Changes to a minibinder against MraZ

The target was the transcriptional regulator MraZ from Eubacteriales, or possibly one domain of it.

Target sequence: MYFFGKYNHQMDAKGRLRIPCKLKSALGSDFIVSRGVGGCLFIFAPDKIEEIQRKLASIPFGDKQNQKTARTFFASIDQPEEDNQGRFILDPSLRKFADIKKGVVFVGVGNRIELWSEERWNEYNNLDNPEAFDEAFVDLEKYGV

Its site combined a hydrophobic patch (I32, P46, I49, F74, I77) with many acidic residues (D30, D47, E50, D78, E81, D91). The binder had 63 residues and met the site with two helices.

Starting binder: SREEEIAKLRATIAKLEKRLAEHRREQAEAKGPSPEEEARADEIDRGMVQLIRIHQSMLDELQ

Here is the predicted structure of the unmutated complex.
Amino acid sequence: MYFFGKYNHQMDAKGRLRIPCKLKSALGSDFIVSRGVGGCLFIFAPDKIEEIQRKLASIPFGDKQNQKTARTFFASIDQPEEDNQGRFILDPSLRKFADIKKGVVFVGVGNRIELWSEERWNEYNNLDNPEAFDEAFVDLEKYGV
Amino acid sequence: SREEEIAKLRATIAKLEKRLAEHRREQAEAKGPSPEEEARADEIDRGMVQLIRIHQSMLDELQ
Repeated sequence: MYFFGKYNHQMDAKGRLRIPCKLKSALGSDFIVSRGVGGCLFIFAPDKIEEIQRKLASIPFGDKQNQKTARTFFASIDQPEEDNQGRFILDPSLRKFADIKKGVVFVGVGNRIELWSEERWNEYNNLDNPEAFDEAFVDLEKYGV
Repeated sequence: SREEEIAKLRATIAKLEKRLAEHRREQAEAKGPSPEEEARADEIDRGMVQLIRIHQSMLDELQ
């Protein structure tokens, strides 16, 4: 179950979005929206909860800050309800976290979807320049890519 | 505040429980699912159950 591609959409005046058609079949109807890394949101199917919990269970009990961070992550999730046209309301606190006002970008990154404000996507992920991409990719090679 | 956090957790749990019940009805009403579709539905069910348990535990700590 894999997600790929980049999809430019807009949130409407009522705070509604649709999952891009090309991602929807694999994602399903029970998707979860959470805080992401780098100021984006994560969108994933609930079967990933066991994997996430397993990884977070490795946090030592004495590591109070990371235990608090894990709790905050789960406390801030939403499982939005879709209407008959496949639209869901993006939770206002998640909109604020990701600074989403209108333009958004959905990005499939393998086993999850990331949801970015268009502005943050352009700021954080500007590797369209071939030289910038070459430099970034060299560092990634240490992971066997 | 603590009171706002409790209210939000309760609302989240209620929403998750409603969605889990709907998922289980859809699963029970499915006709001729492949083994892959059945396994996928079971994985989703387990994930939603675990998510509810995580939120219930957070709520219990605040009460």

All structures and binding outcomes were computed, not measured. Each mutant was made from, and compared with, the working design, meaning the best binder up to that point.

Mutant 1. Given E43R/M58Q, predicted binding dropped. On helix 2, binder E43 had sat near the like-charged target D47, and M58 had rested against target R71 and F74. The mutant could not be placed reliably on the target. Arginine should have relieved the charge repulsion, so lost methionine packing seemed the likelier cost, though the changes were not separated.

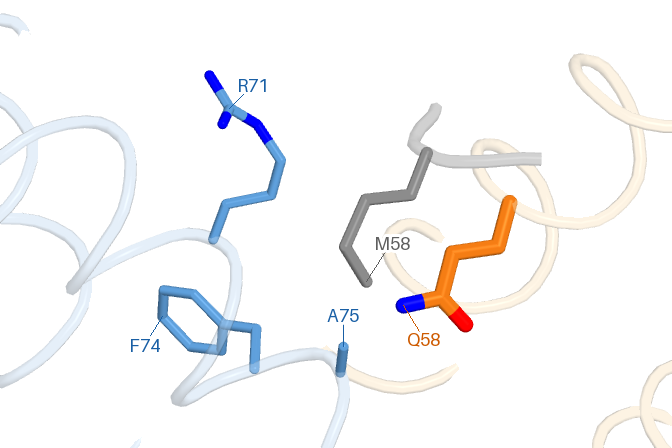
M58Q beside target R71, F74 and A75, with the old side chain gray, the new one orange and target residues blue. Here and below, any dashes link polar atoms that lie close in one sampled model; a bond that most other predictions lack is treated as absent in the text.

Mutant 2. In this model, R40Q/I44V appeared to leave the binder worse at binding MraZ. On helix 2, R40 had touched target M1 and formed a salt bridge with D47, while I44 had lain against target D30 and P46. No dependable pose emerged. Either removing the charge or shortening the hydrophobic side chain could have loosened this end of the helix.

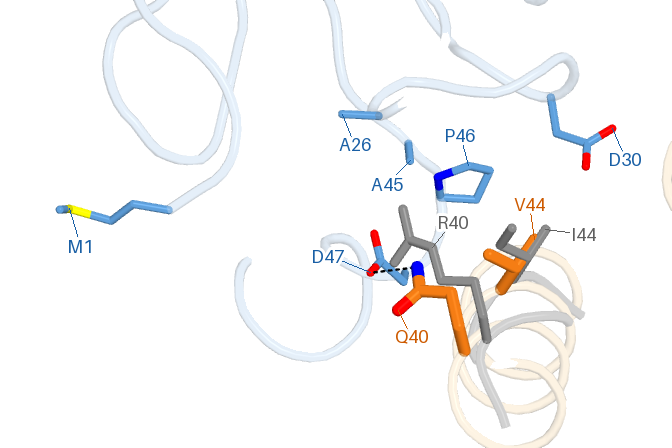
R40Q/I44V with target M1, A26, D30, A45, P46 and D47.

Mutant 3. The takeaway for H23F/L51Q was that predicted binding deteriorated sharply. H23 on helix 1 had hydrogen-bonded to target D30, and L51 on helix 2 had nestled among target I32, I49, F74 and I77. The new contacts were uncertain, but phenylalanine could not supply that hydrogen bond, and a polar amide probably suited the hydrophobic patch poorly.

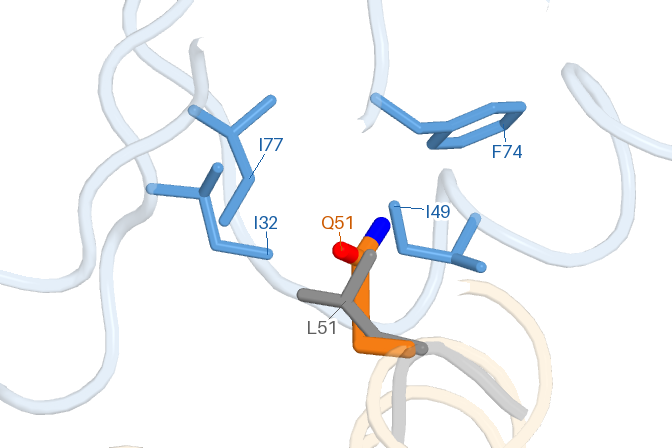
L51Q laid onto the earlier design's pose, with target I32, I49, F74 and I77.

Mutant 4. With R46Y/M58N in place, the binder was predicted to fall far short of the working design. The changes removed the helix 2 arginine that paired with target E50 and the methionine that covered target R71 and F74. With no trustworthy pose, one possible reading was that asparagine was too short and polar to replace methionine.

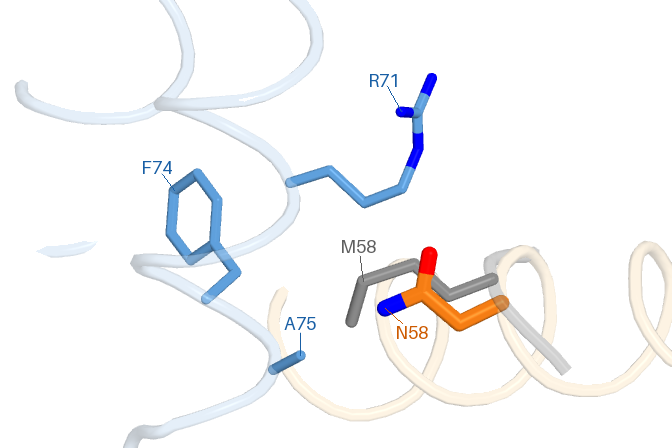
M58N with target R71, F74 and A75.

Mutant 5. As long as K15Y/L16M was included, the binder was expected to trail the working design badly. On helix 1, K15 had formed a salt bridge with target D78, and L16 had leaned on target Q79. The mutant's placement was unresolved. Losing a positive charge beside an acidic surface was a plausible cause, although the methionine may also have contributed.

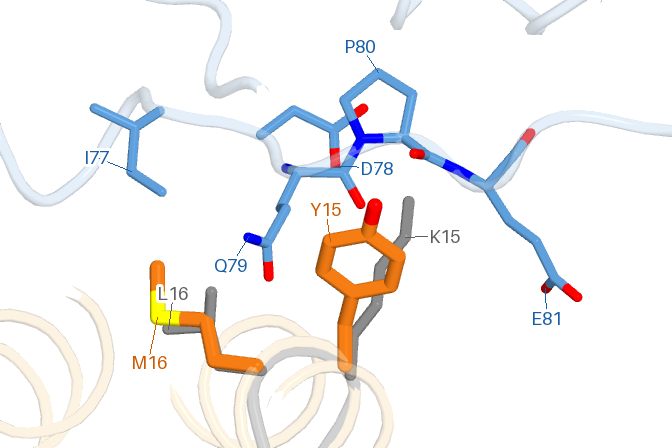
K15Y/L16M laid onto the earlier design's pose, with target I77, D78, Q79, P80 and E81.

Mutant 6. After L16Y/I44E, modelled binding was greatly reduced. A bulkier ring replaced the leucine next to target Q79, and a carboxylate replaced the isoleucine against target D30 and P46. No clear binding mode was found, but repulsion between binder E44 and target D30 and D47 would fit the result.

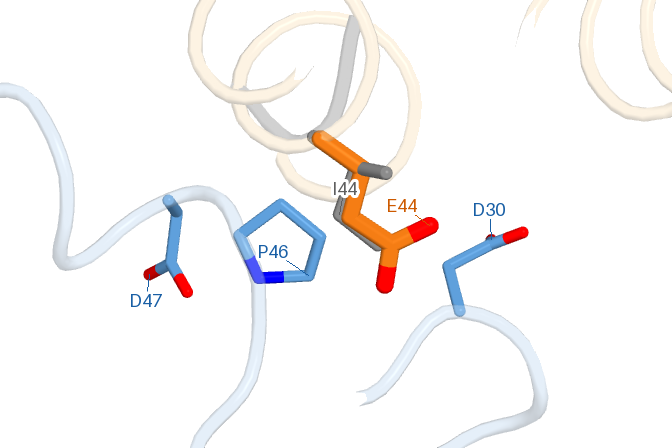
I44E laid onto the earlier design's pose, with target D30, P46 and D47.

Mutant 7. Given H23N/M48A, predicted binding fell steeply. Binder H23 had hydrogen-bonded to target D30, and M48 on helix 2 had pressed against D30 and P46. Alanine presumably gave up that packing, and asparagine may not have reached D30, though the complex was too uncertain to confirm either idea.

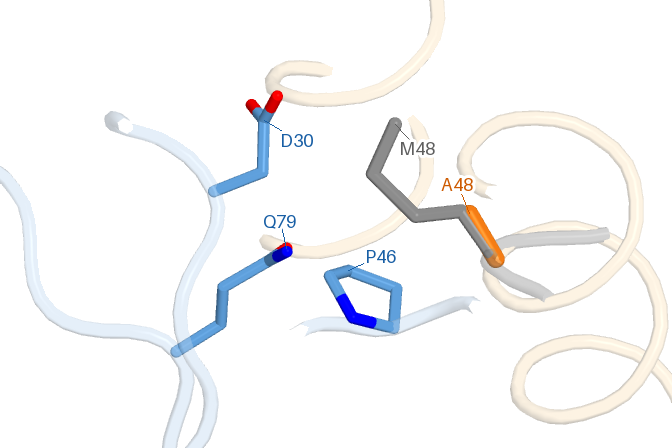
M48A laid onto the earlier design's pose, with target D30, P46 and Q79.

Mutant 8. In this model, R19H/E43A appeared to leave the binder better at binding MraZ. On helix 1, R19 had formed a salt bridge with target D30 and touched Q79. H19 kept the Q79 contact and hydrogen-bonded to both D30 and the Q79 backbone. A43 settled against target D47, where glutamate had brought a like charge. Elsewhere, binder R40 gained a hydrogen bond to the target A26 backbone, I44 shifted from target D30 to D47, and Q50 moved from target I49 to E50. Relieved repulsion and new hydrogen bonds may both have helped. This became the working design.

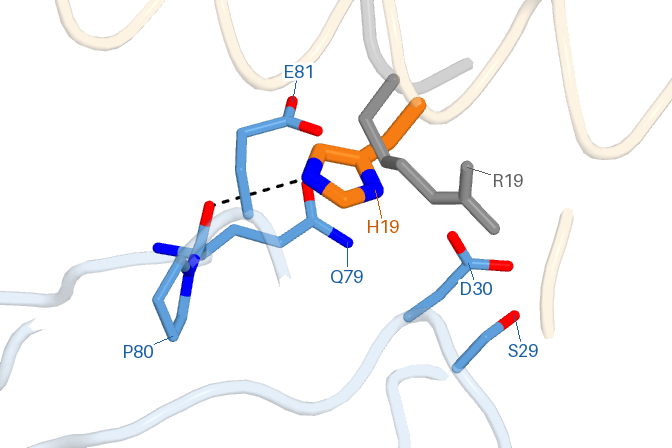
R19H with target S29, D30, Q79, P80 and E81.

Mutant 9. For L16Q/Q50D, the takeaway was that predicted binding improved greatly. Binder Q16 lay against target Q79 as leucine had, while D50 only grazed target I49 and E50, giving up the glutamine's packing against E50. These local contacts did not explain the gain. Along helix 1, however, K8 acquired a salt bridge with target D91 and a hydrogen bond to S93, and K15 met target E81, suggesting that the helix had seated better. Both changes were carried forward.

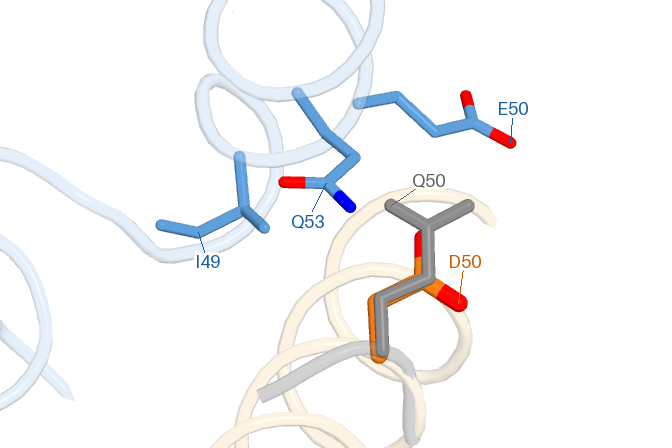
Q50D with target I49, E50 and Q53.

Mutant 10. With K18P/G47F in place, modelled binding was far below that of the working design. Binder K18 had paired with target E81, and G47 on helix 2 had just brushed target P46 and I49. No reliable pose was obtained. Proline removed the charge and probably disrupted helix 1, while phenylalanine may have found no room where glycine had been.

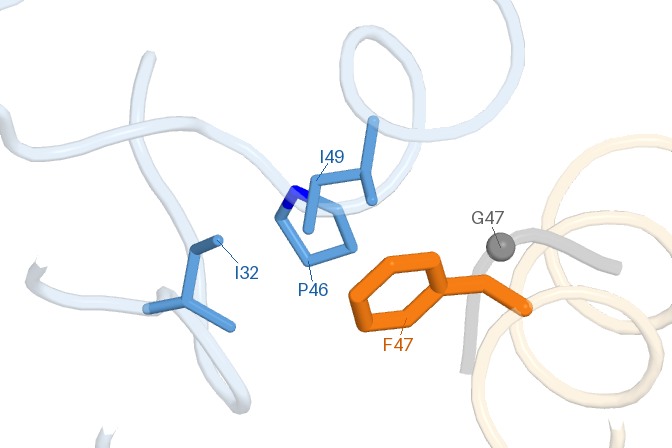
G47F with target I32, P46 and I49.

Mutant 11. With I54L/M58Q included, the binder was expected to underperform the working design by a wide margin. On helix 2, L54 kept the isoleucine's contacts with target Q53 and F74, but Q58 scarcely reached target R71, F74 and A75, which methionine had covered. Binder H19 gained contact with target E81 as K15 lost it, and K8 let go of target D91 and S93. The contacts pointed toward position 58, without clearing I54L.

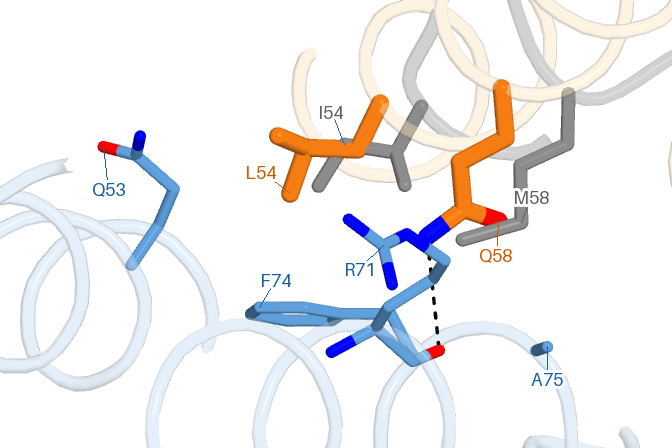
I54L/M58Q with target Q53, R71, F74 and A75.

Mutant 12. Computed binding after K8R/Q16F was much reduced. R8 kept the positive charge yet lost the lysine's bonds to target D91 and S93, and only skimmed A75. F16 added target I77 to the Q79 contact, while binder H55 shifted its packing from I77 to F74 and K15 came away from target E81. The added aromatic contact apparently could not offset the lost polar ones.

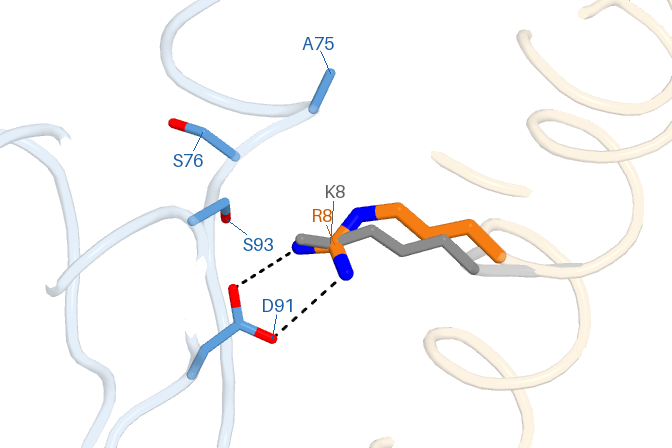
K8R with target A75, S76, D91 and S93.

Mutant 13. Given I44A/E61I, predicted binding declined. A44 still touched target P46 and D47, and binder R40 added packing against D47. Near the end of helix 2, I61 made no lasting contact where glutamate had formed a salt bridge with target R71, and M58 also lost R71. A weaker hold on that arginine was a likely cost, though the smaller residue at 44 may have mattered too.

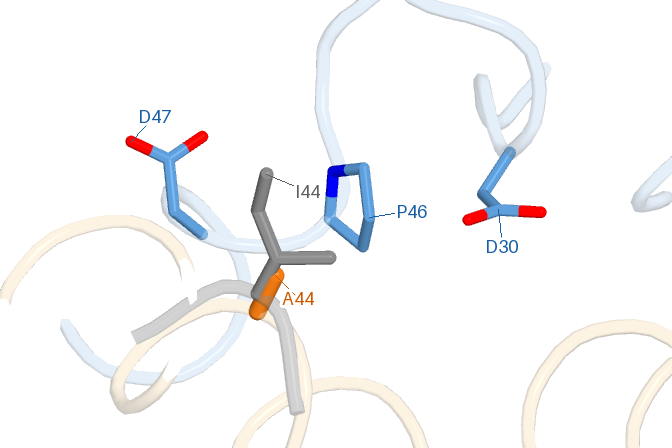
I44A with target D30, P46 and D47.

Mutant 14. In this model, K18R/R46S appeared to leave binding no better or worse. R18 preserved the salt bridge to target E81, whereas S46 gave up both packing and charge pairing with target E50. That pairing therefore looked dispensable, unless R18 compensated for it. The changes were not kept.

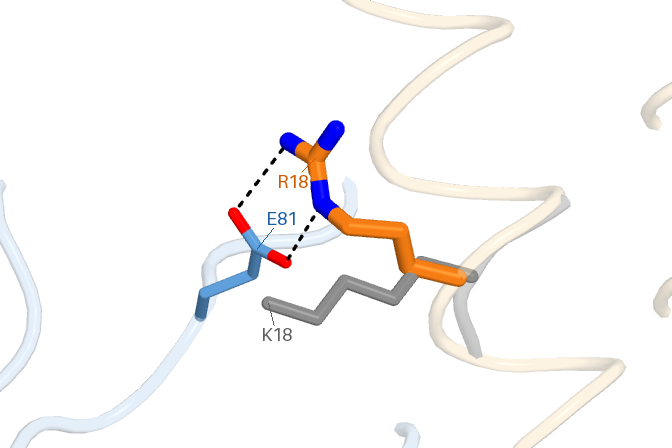
K18R with target E81.

Mutant 15. The takeaway for D50V/M58W was that predicted binding deteriorated. V50 made fuller contact than aspartate had, against target I49 and Q53, and W58 covered the same residues as methionine. However, binder E61 lost its salt bridge to target R71, H55 its packing against target I77, and K8 its hydrogen bond to target S93. The added bulk may have displaced these contacts.

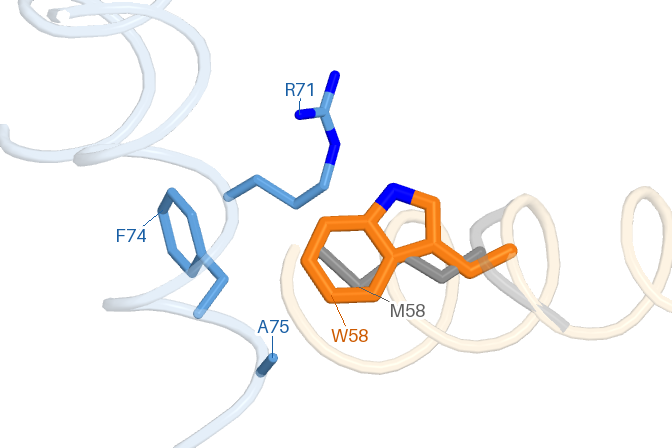
M58W with target R71, F74 and A75.

Mutant 16. After K8E/R46Y, modelled binding was severely reduced, and the binder's position was uncertain. K8 had bonded to target D91 and S93, and R46 to target E50. Since serine at 46 had been tolerated, charge reversal facing D91 seemed the stronger explanation. Still, both mutants carrying Y46 fared very poorly, so tyrosine could not be excused.

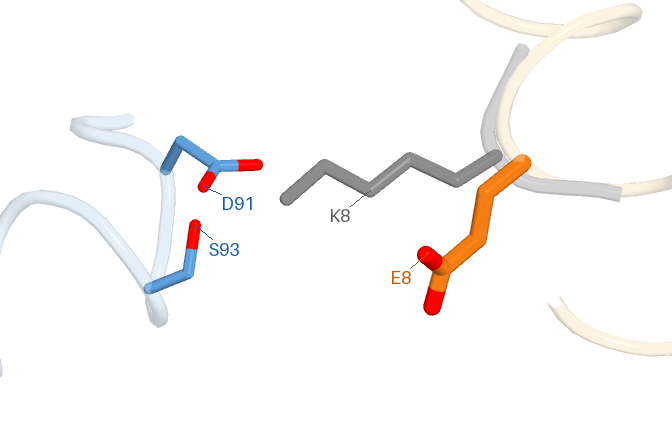
K8E laid onto the earlier design's pose, with target D91 and S93.

The best design was mutant 9, which carried L16Q/R19H/E43A/Q50D and was predicted to bind far better than the start.

Final binder: SREEEIAKLRATIAKQEKHLAEHRREQAEAKGPSPEEEARADAIDRGMVDLIRIHQSMLDELQ

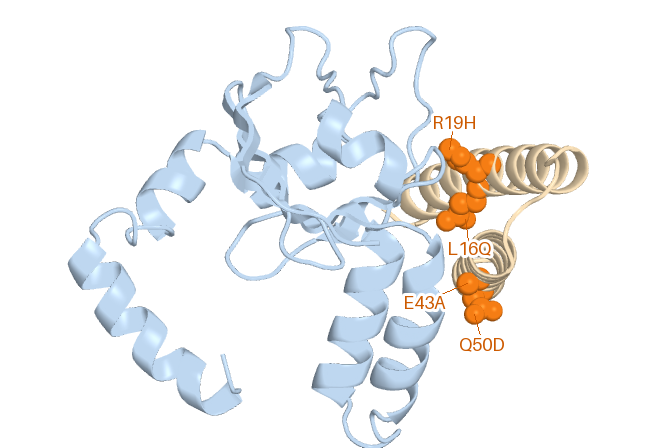
The whole final complex, with the target pale blue, the binder pale orange and the side chains of L16Q/R19H/E43A/Q50D as orange spheres.

Because changes came in pairs, preferences at single positions remained inferences. On binder helix 2, the predictions favored hydrophobic L51, I54 and M58 around target F74, with I44 and M48 against target P46. Polar contacts supported these: binder R40 with target D47, H55 with the F74 backbone, and E61 with target R71. Small residues suited 43 and 47, aspartate served at 50 despite little contact, and 46 tolerated serine.

On helix 1, the predictions favored lysine at 8 and 15 facing target D91 and D78, lysine or arginine at 18 facing E81, glutamine at 16 beside Q79, and histidine at 19 linking D30 to the backbone of Q79 and P80. They disfavored designs with acids at binder 8, 43 or 44, polar replacements at 51 or 58, trimmed side chains at 44 or 48, aromatic bulk at 16, 47 or 58, or proline within helix 1.